# Substitutions in a minibinder against a TetR/AcrR family regulator

The target was a TetR/AcrR family transcriptional regulator from Pediococcus pentosaceus.

Target sequence: MARNKYPEQSREKILDVAQKLFLEKGYEQTTIQKIVDDLNGMTKGVIYHHFKSKKDIWNAVMARMAGDSTQQCWFENWPGKTGLEKLQRALLRSLSEFQRYDVAYSAEVMLKDPKTIGELFLKNLAEGTDGIEGYVIEGMQDGSIETEDAHELAEFIITSINLWIGIRFTSLKREQIINKFELLKRVYDGIDVPLINNEIIDMAVRLYDNLQIVQKKF

Starting binder: MAEELKKRLKKMIENPNADVDKEDKNFLMALIKIYYGLSPFSFYPKNPSIEELMKIVDKLLKIFFGDS

Backbone model:
């Protein structure tokens, strides 16, 4: 006998809509009826087959976002033979972790607020520079990175990647993503810090394409 | 609800090896992923402080439960 009449696609669709509503309206303003209204042709009966209450839906959304990760690429030492390679691996892993559509959708909603954008950038600059600078210094010692000033390079890396492209990633056109990364590649290659490689560009384009498919579901 | 949840999350952050409610752990991990995953190109501190984690909790609780 089948497990239920309602396939797993229905469960995931319910969670997608609920997550959007929780982020846009908050927990209290999100009701089962509002979730039903956004699910085009799905009934309350289908929702109650999968979930017993709004709290049950909330917990399921939070569990899906949490996944099986504890502290991911942002909290770990990166493997690699050189400082440059470690920076490239950190960036590539960050792109691969972001490809879950539920995380990307949450980012889109929150990044519509200019104050949030400014706070996030200033925090990244204040707190991320030391970590990047550490890998730049490692690259200077092993010969993979040529620079006279590790701190300023680390700040430029955050600014060029996180602010110029990253914070605005989901709002750009596909052509702009490619053009921005190709310009950054030329700039970094030109200063003998070949941080941007084809693997990174390919992953970013695939992530962008996946995010466009996910956003059309709503 | 938000103040009691904040207190539980603070205890979890201060005592990471304690046995904790699975739903609270999932919620904290979701908040961390939301905050640090706002950009796919983020280079964050490797070991955020207790103070940093509490700032994340405070900010994101306002999104889900409103201003306090």
């Amino acid at each position: 006998m089948a497990r239920n009449k309602y396939p797993e696609q229905s469960r995931e669709k319910i969670l997608d809509v609920a997550q959007k509503l929780f982020l846009e309206k908050g927990y209290e303003q999100t009701t089962i009826q509002k979730i039903v209204d956004d699910l085009n042709g799905m009934t309350k009966g289908v929702i109650y087959h999968h979930f017993k209450s709004k709290k049950d839906i909330w917990n399921a959304v939070m569990a899906r976002m949490a996944g099986d990760s504890t502290q991911q690429c942002w909290f770990e030492n990166w493997p690699g033979k050189t400082g440059l390679e470690k920076l490239q691996r950190a960036l590539l892993r960050s792109l691969s972790e972001f490809q879950r559509y539920d995380v990307a959708y949450s980012a889109e909603v929150m990044l519509k607020d200019p104050k949030t954008i400014g706070e996030l950038f200033l925090k990244n600059l204040a707190e991320g520079t030391d970590g990047i600078e550490g890998y730049v210094i490692e690259g200077m010692q092993d010969g993979s990175i040529e620079t006279e000033d590790a701190h300023e390079l680390a700040e430029f890396i955050i600014t060029s990647i996180n602010l110029w492209i990253g914070i605005r990633f989901t709002s750009l056109k596909r052509e702009q993503i490619i053009n921005k990364f190709e310009l950054l590649k030329r700039v970094y290659d030109g200063i003998d810090v070949p941080l941007i490689n084809n693997e990174i560009i390919d992953m970013a384009v695939r992530l962008y394409d996946n995010l466009q498919i996910v956003q059309k579901k709503f | 609800m938000a103040e009691e949840l904040k207190k539980r999350l603070k205890k979890m952050i201060e005592n990471p090896n304690a046995d904790v409610d699975k739903e609270d752990k999932n919620f904290l991990m979701a908040l961390i992923k939301i905050y640090y995953g706002l950009s796919p190109f983020s280079f964050y501190p490797k070991n955020p402080s207790i103070e940093e984690l509490m700032k994340i909790v405070d900010k994101l609780l306002k999104i889900f439960f409103g201003d306090s």

All structures and effects described here were predicted by computation, and none was measured experimentally.

## 1. Y36Q/F41Q

Binder Tyr36, in helix 2, had no steady contact, while loop residue Phe41 lay against the target's Leu91, Leu95, Ile161 and Gly166. The pair was expected to hurt badly, so the starting binder remained the working design. No reliable binding mode emerged, probably because polar glutamine suited Phe41's hydrophobic pocket poorly.

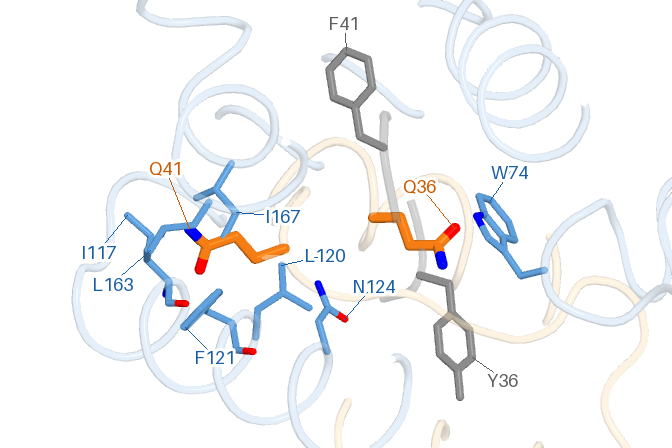
Y36Q/F41Q overlaid on the earlier pose near target Trp74, Leu120 and Phe121, with old side chains gray, new ones orange and target residues blue. These views use one predicted model apiece and draw its polar contacts as dashes; the description keeps to bonds found in a majority of the models.

## 2. F27Q/L38M

In binder helix 2, Phe27 touched target Trp58 and Met62, and Leu38 touched target Ala107, Met110, Leu111 and Leu120. This combination was expected to help and became the working design. Gln27 kept the Met62 contact and hydrogen-bonded to Trp58, while Met38 retained leucine's partners. Either the new bond or methionine's flexible fit could have been responsible.

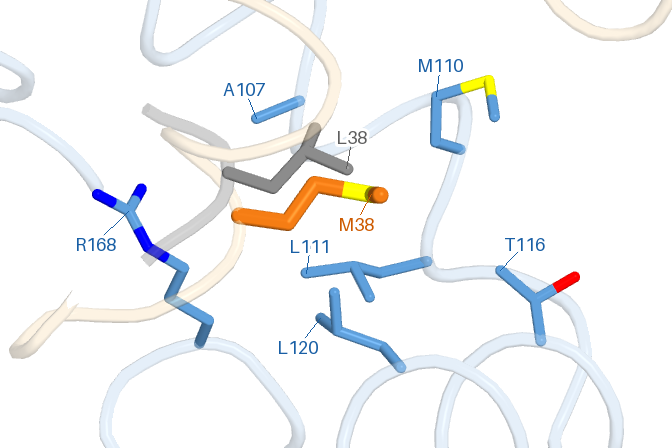
L38M among target Ala107, Met110, Leu111 and Leu120.

## 3. K33A/F65Y

Binder Lys33, in helix 2, hydrogen-bonded to the backbone of target Ala66, and Phe65, in helix 3, rested on target Tyr27 and Trp58. Changing both was expected to hurt severely, and the binder could no longer be placed confidently. Alanine could not supply lysine's side-chain bond, and tyrosine's hydroxyl may have been hard to accommodate.

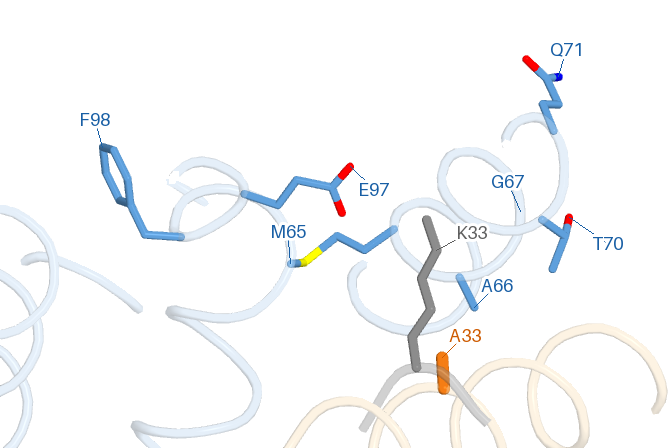
K33A beside target Met65, Ala66 and Phe98.

## 4. E23D/P40I

Glu23, in binder helix 2, hydrogen-bonded to target Asn59, and Pro40 in the binder loop touched target Asn162. The substitutions were expected to help, and both were carried forward. Asp23 preserved the Asn59 bond. Ile40 nestled against target Leu95, Ile161 and Ile167, its backbone bonding to Ser94 and Asn162. Replacing proline plausibly helped by freeing a backbone NH and adding hydrophobic bulk, though it was not tested alone.

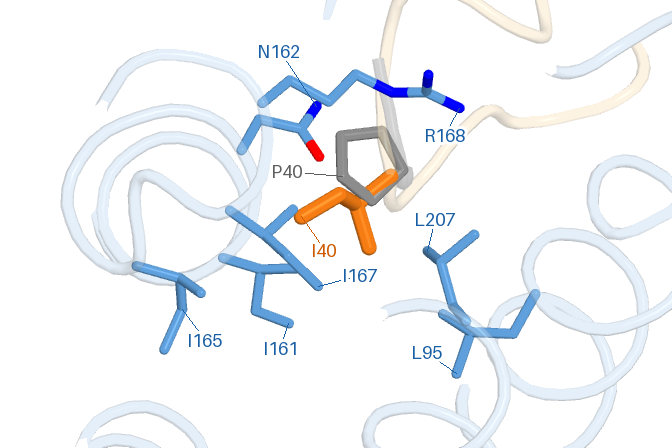
P40I among target Leu95, Ile161, Asn162 and Ile167.

## 5. F43Y/P45M

In the binder loop, Phe43 contacted target Ala90, Gly131, Ile132 and Tyr135, while Pro45 grazed target Trp74 and Phe75. This design was expected to hurt greatly and gave no dependable pose. Burying a hydroxyl in a mostly nonpolar site, or losing proline's rigidity, might explain that.

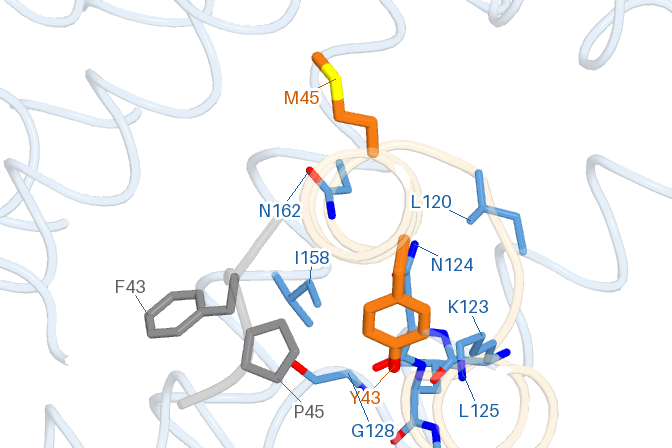
F43Y/P45M superimposed on the earlier pose near target Lys123, Asn124 and Ile158.

## 6. M1D/F64Y

The binder's N-terminal Met1 touched target Tyr27. Its Phe64, in helix 3, sat against target Phe22, Leu23 and Trp58 and shared a backbone hydrogen bond with Tyr27. The pair was expected to hurt. Asp1 had no lasting contact, whereas Tyr64 kept phenylalanine's partners. The cost may have come from the lost methionine contact or from a hydroxyl in hydrophobic surroundings.

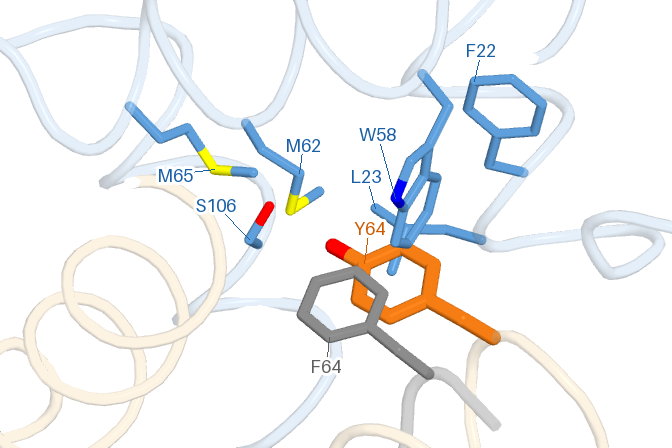
F64Y beside target Phe22, Leu23 and Trp58.

## 7. Q27T/M38A

Binder Gln27 hydrogen-bonded to target Trp58, and binder Met38 covered the target patch around Met110 and Leu120. Shortening both was expected to make little difference, and neither change was kept. Thr27 lost the bond, and Ala38 only brushed the target. However, the binder shifted, bringing its Ile34 onto target Val103 and its Phe41 and Phe43 onto target Trp74, which may have compensated.

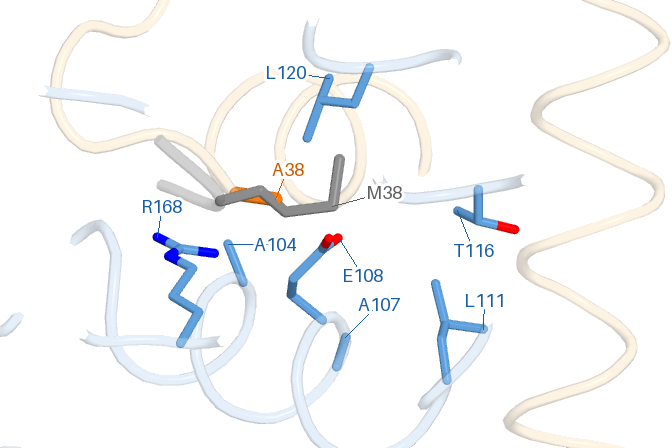
M38A near target Ala104, Leu120 and Arg168.

## 8. N26M/F43L

Asn26, in binder helix 2, lay against target Ala63 and Ala66, and binder Phe43 occupied the site by target Ala90 and Ile132. These substitutions were expected to hurt. Met26 lost Ala66, Leu43 lost Ala90, and binder Asp23 no longer bonded to target Asn59. Leucine perhaps underfilled the ring's space, while methionine may have disturbed the helix's seating.

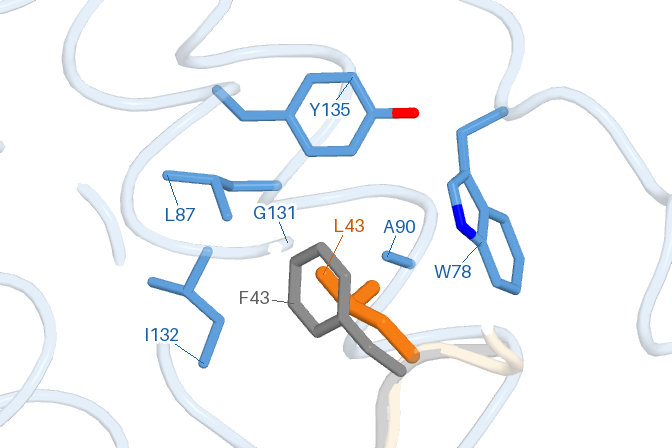
F43L beside target Ala90, Gly131, Ile132 and Tyr135.

## 9. Y36F/F64I

Binder Tyr36 now touched target Trp74 and Phe98, while binder Phe64 still met target Phe22, Leu23 and Trp58. Together the changes were expected to hurt considerably. Phe36 kept only Phe98. Ile64 traded Phe22 for target Met110, which binder Leu60 stopped touching. A branched side chain probably could not match the flat ring's reach, although losing Trp74 may also have mattered.

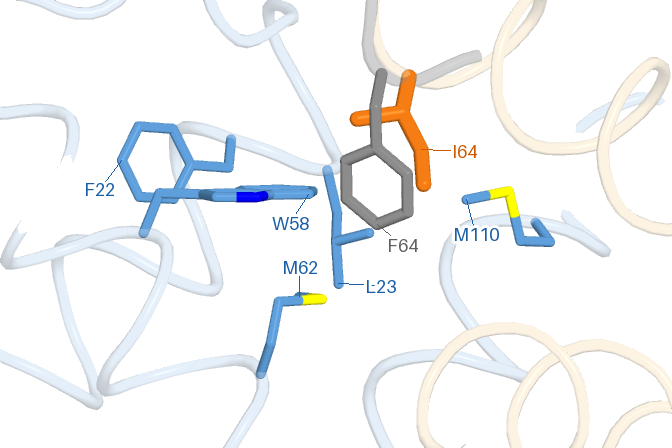
F64I among target Phe22, Leu23, Trp58 and Met110.

## 10. K25R/S39Y

Lys25, in binder helix 2, had no stable partner, and loop residue Ser39 skimmed target Ser94, Leu120, Asn124 and Asn162. The design was expected to hurt a great deal, with no convincing complex predicted. Since lysine to arginine was conservative, the likelier cause was tyrosine crowding a space suited to serine.

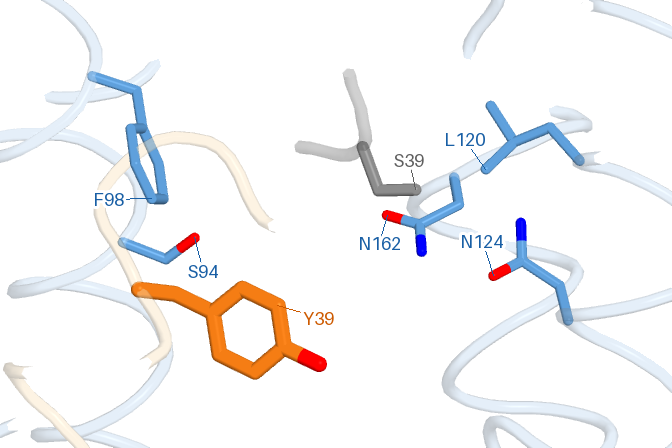
S39Y overlaid on the earlier pose near target Ser94, Asn124 and Asn162.

## 11. A30G/F64I

Binder Ala30, in helix 2, fitted against target Met62 and Met65, and binder Phe64 against target Phe22, Leu23 and Trp58. This pairing was expected to hurt sharply. Gly30 made only glancing contact, and Ile64 again missed Phe22. Both designs containing F64I fared poorly, casting suspicion on it, but glycine could also have loosened the helix.

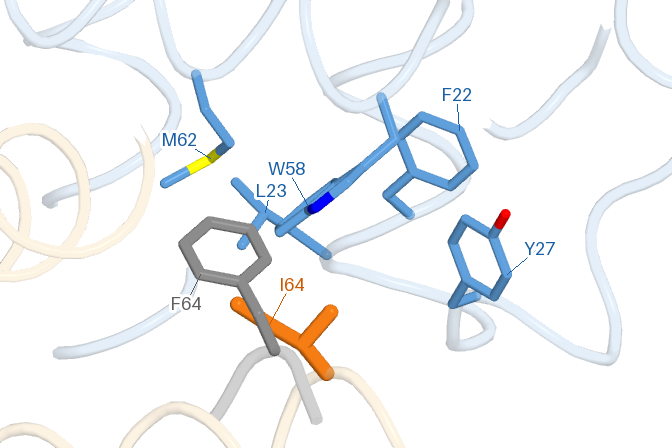
F64I near target Phe22, Leu23, Tyr27 and Trp58.

## 12. L5K/I34L

Leu5, in binder helix 1, made no consistent contact, and Ile34, in helix 2, touched target Met65 and Ser106. Replacing them was expected to hurt. Lys5 grazed target Trp58, Leu34 switched to target Met110, and the backbone of binder Gly37 lost its bond to target Arg168. Leucine's different branching may have displaced the end of helix 2, or lysine may have unsettled the binder's fold.

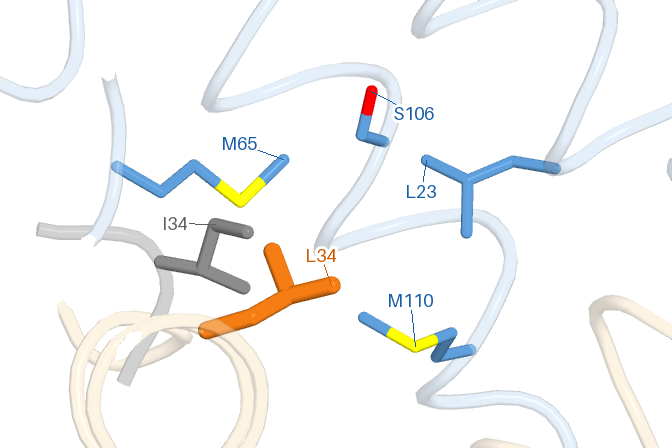
I34L among target Met65, Ser106 and Met110.

## 13. S42A/Y44I

In the binder loop, Ser42 bonded through its backbone to target Ser94, and Tyr44 contacted target Cys73, Trp74, Glu97 and Phe98. The pair was expected to help and joined the working design. Ala42 kept the backbone bond and picked up Phe98, Ile44 retained only Trp74, and binder Lys33 gained target Val103. Smaller, less polar side chains may have let the loop settle more snugly.

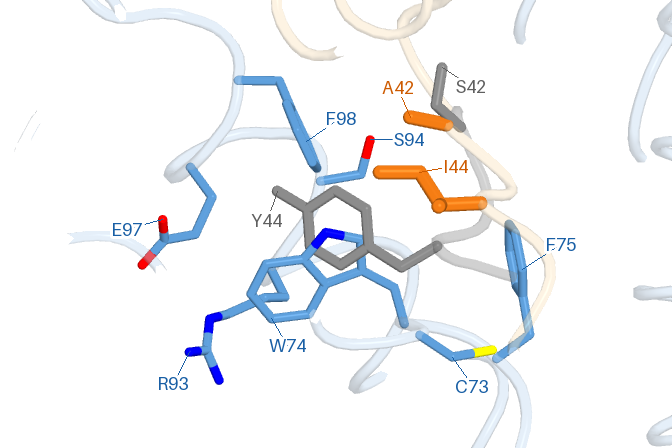
S42A/Y44I beside target Trp74, Ser94 and Phe98.

## 14. K46S/F64S

Lys46, in the binder loop, touched target Cys73 and Glu76, while binder Phe64 met target Phe22, Leu23, Trp58 and Met62. Serine at both positions was expected to hurt heavily. Ser46 had no steady partner, and Ser64 made only faint contact, losing the backbone bond to target Tyr27. Emptying that hydrophobic site was probably the larger cost.

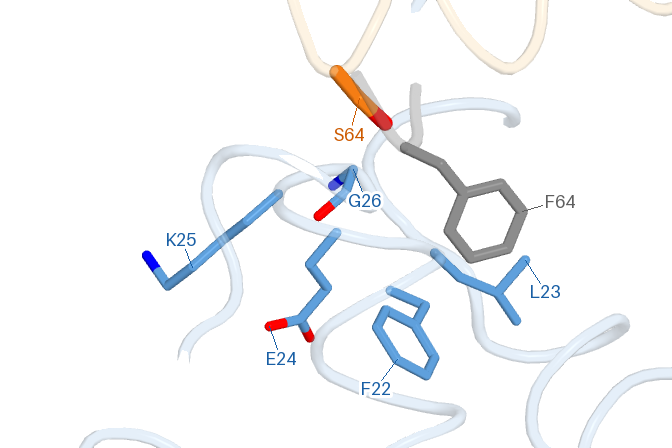
F64S near target Phe22, Leu23 and Gly26, with the old binder overlaid on the new pose.

## 15. M38V/F64M

Binder Met38 spanned target Ala107, Met110, Leu111, Thr116 and Leu120, and binder Phe64 filled the site by target Phe22 and Trp58. The substitutions were expected to hurt substantially. Val38 reached only Ala107 and Leu120, while Met64 lost target Phe22 and Met62. Hydrophobicity alone seemed insufficient. Since alanine had been tolerated at position 38, albeit with a shifted pose, position 64 was the stronger suspect.

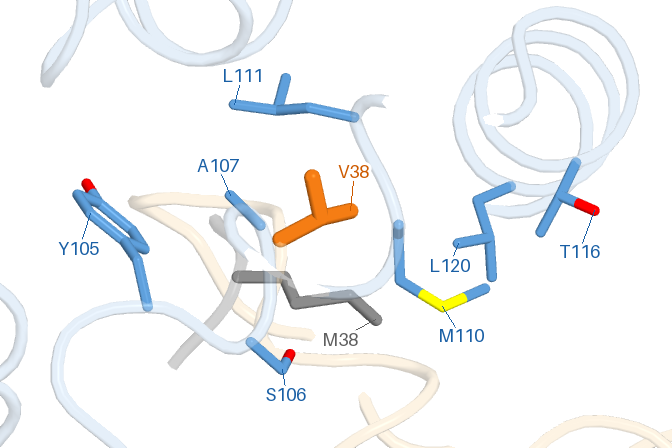
M38V among target Ala107, Met110, Leu111 and Leu120.

## 16. K46L/F64Y

Binder Lys46 lay along target Cys73 and Glu76, and binder Phe64 against target Phe22, Leu23, Trp58 and Met62. This design was expected to hurt badly. Leu46 made only slight contacts, Tyr64 lost Met62, and hydrogen bonds vanished from binder Lys33 to target Met65 and from binder Ile40 to target Asn162. The hydroxyl may again have fitted poorly, and leucine removed a positive charge near acidic Glu76.

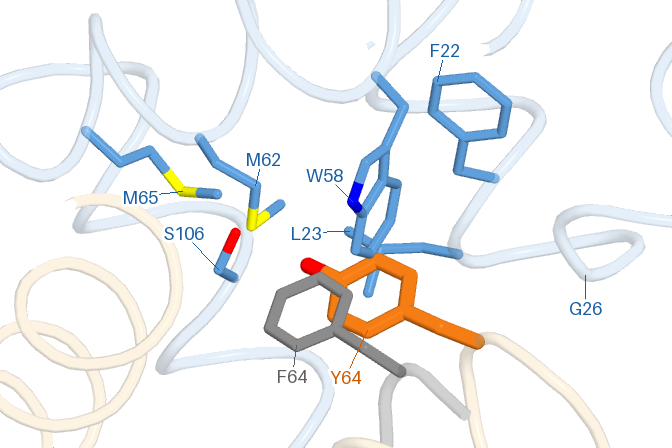
F64Y among target Phe22, Leu23, Trp58 and Met62.

## 17. S39Y/I40Y

Binder Ser39 now hydrogen-bonded to target Asn124, and binder Ile40 sat among target Leu95, Ile161 and Ile167. The adjacent tyrosines were expected to hurt severely. As with the earlier S39Y design, no trustworthy pose emerged, suggesting too little room for added rings along this stretch of the loop.

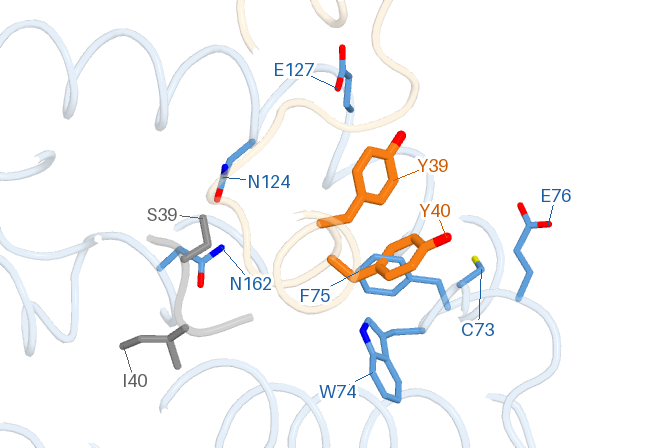
S39Y/I40Y superimposed on the earlier pose near target Trp74, Asn124 and Asn162.

## 18. P45A/I63L

Pro45, in the binder loop, lightly touched target Cys73, and Ile63, in helix 3, contacted target Met110. The pair was expected to be roughly neutral and was not kept. Ala45 skimmed target Trp74 and Phe75, Leu63 added target Leu23, and binder Asn47 and Pro48 reached Phe75. The contacts did not explain why this brought no benefit.

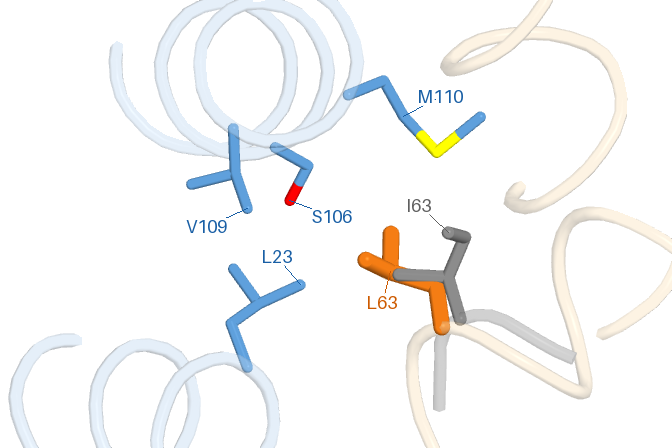
I63L beside target Leu23 and Met110.

## What the target wanted from a binder

Design 13 was the best overall. It carried E23D/F27Q/L38M/P40I/S42A/Y44I, a set expected to help greatly relative to the start, and its interface was predicted with confidence.

Final binder: MAEELKKRLKKMIENPNADVDKDDKNQLMALIKIYYGMSIFAFIPKNPSIEELMKIVDKLLKIFFGDS

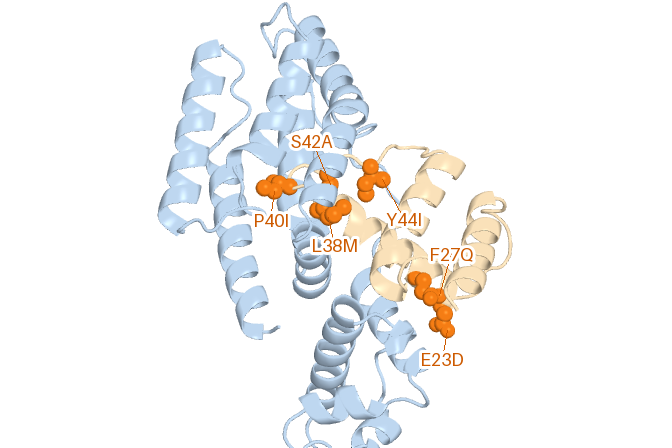
The final complex, with the target pale blue, the binder pale orange and side chains differing from the start as orange spheres.

The predictions favored a hydrophobic binder loop held by backbone hydrogen bonds to target Ser94 and Asn162. In that loop, Ile40 faced target Leu95 and Ile167, Phe41 faced target Leu91 and Ile161, and Phe43 faced target Gly131 and Ile132. Small residues suited binder positions 39 and 42, with isoleucine at 44.

In binder helix 3, they favored Phe64 against target Phe22, Leu23, Trp58 and Met62, with Phe65 alongside. Every design replacing Phe64 fared worse, whether with tyrosine, isoleucine, methionine or serine. The preferred helix 2 combined hydrogen bonds from Asp23, Gln27 and Lys33 with nonpolar packing from Ala30, Ile34 and Met38. Binder positions 27, 38, 45 and 63 showed some tolerance.

Because substitutions came in pairs, individual effects remained inferences. With that caveat, the predictions favored avoiding polar groups at binder positions 41, 43 and 64, bulky rings at 39, and shortened side chains at 30 and 33.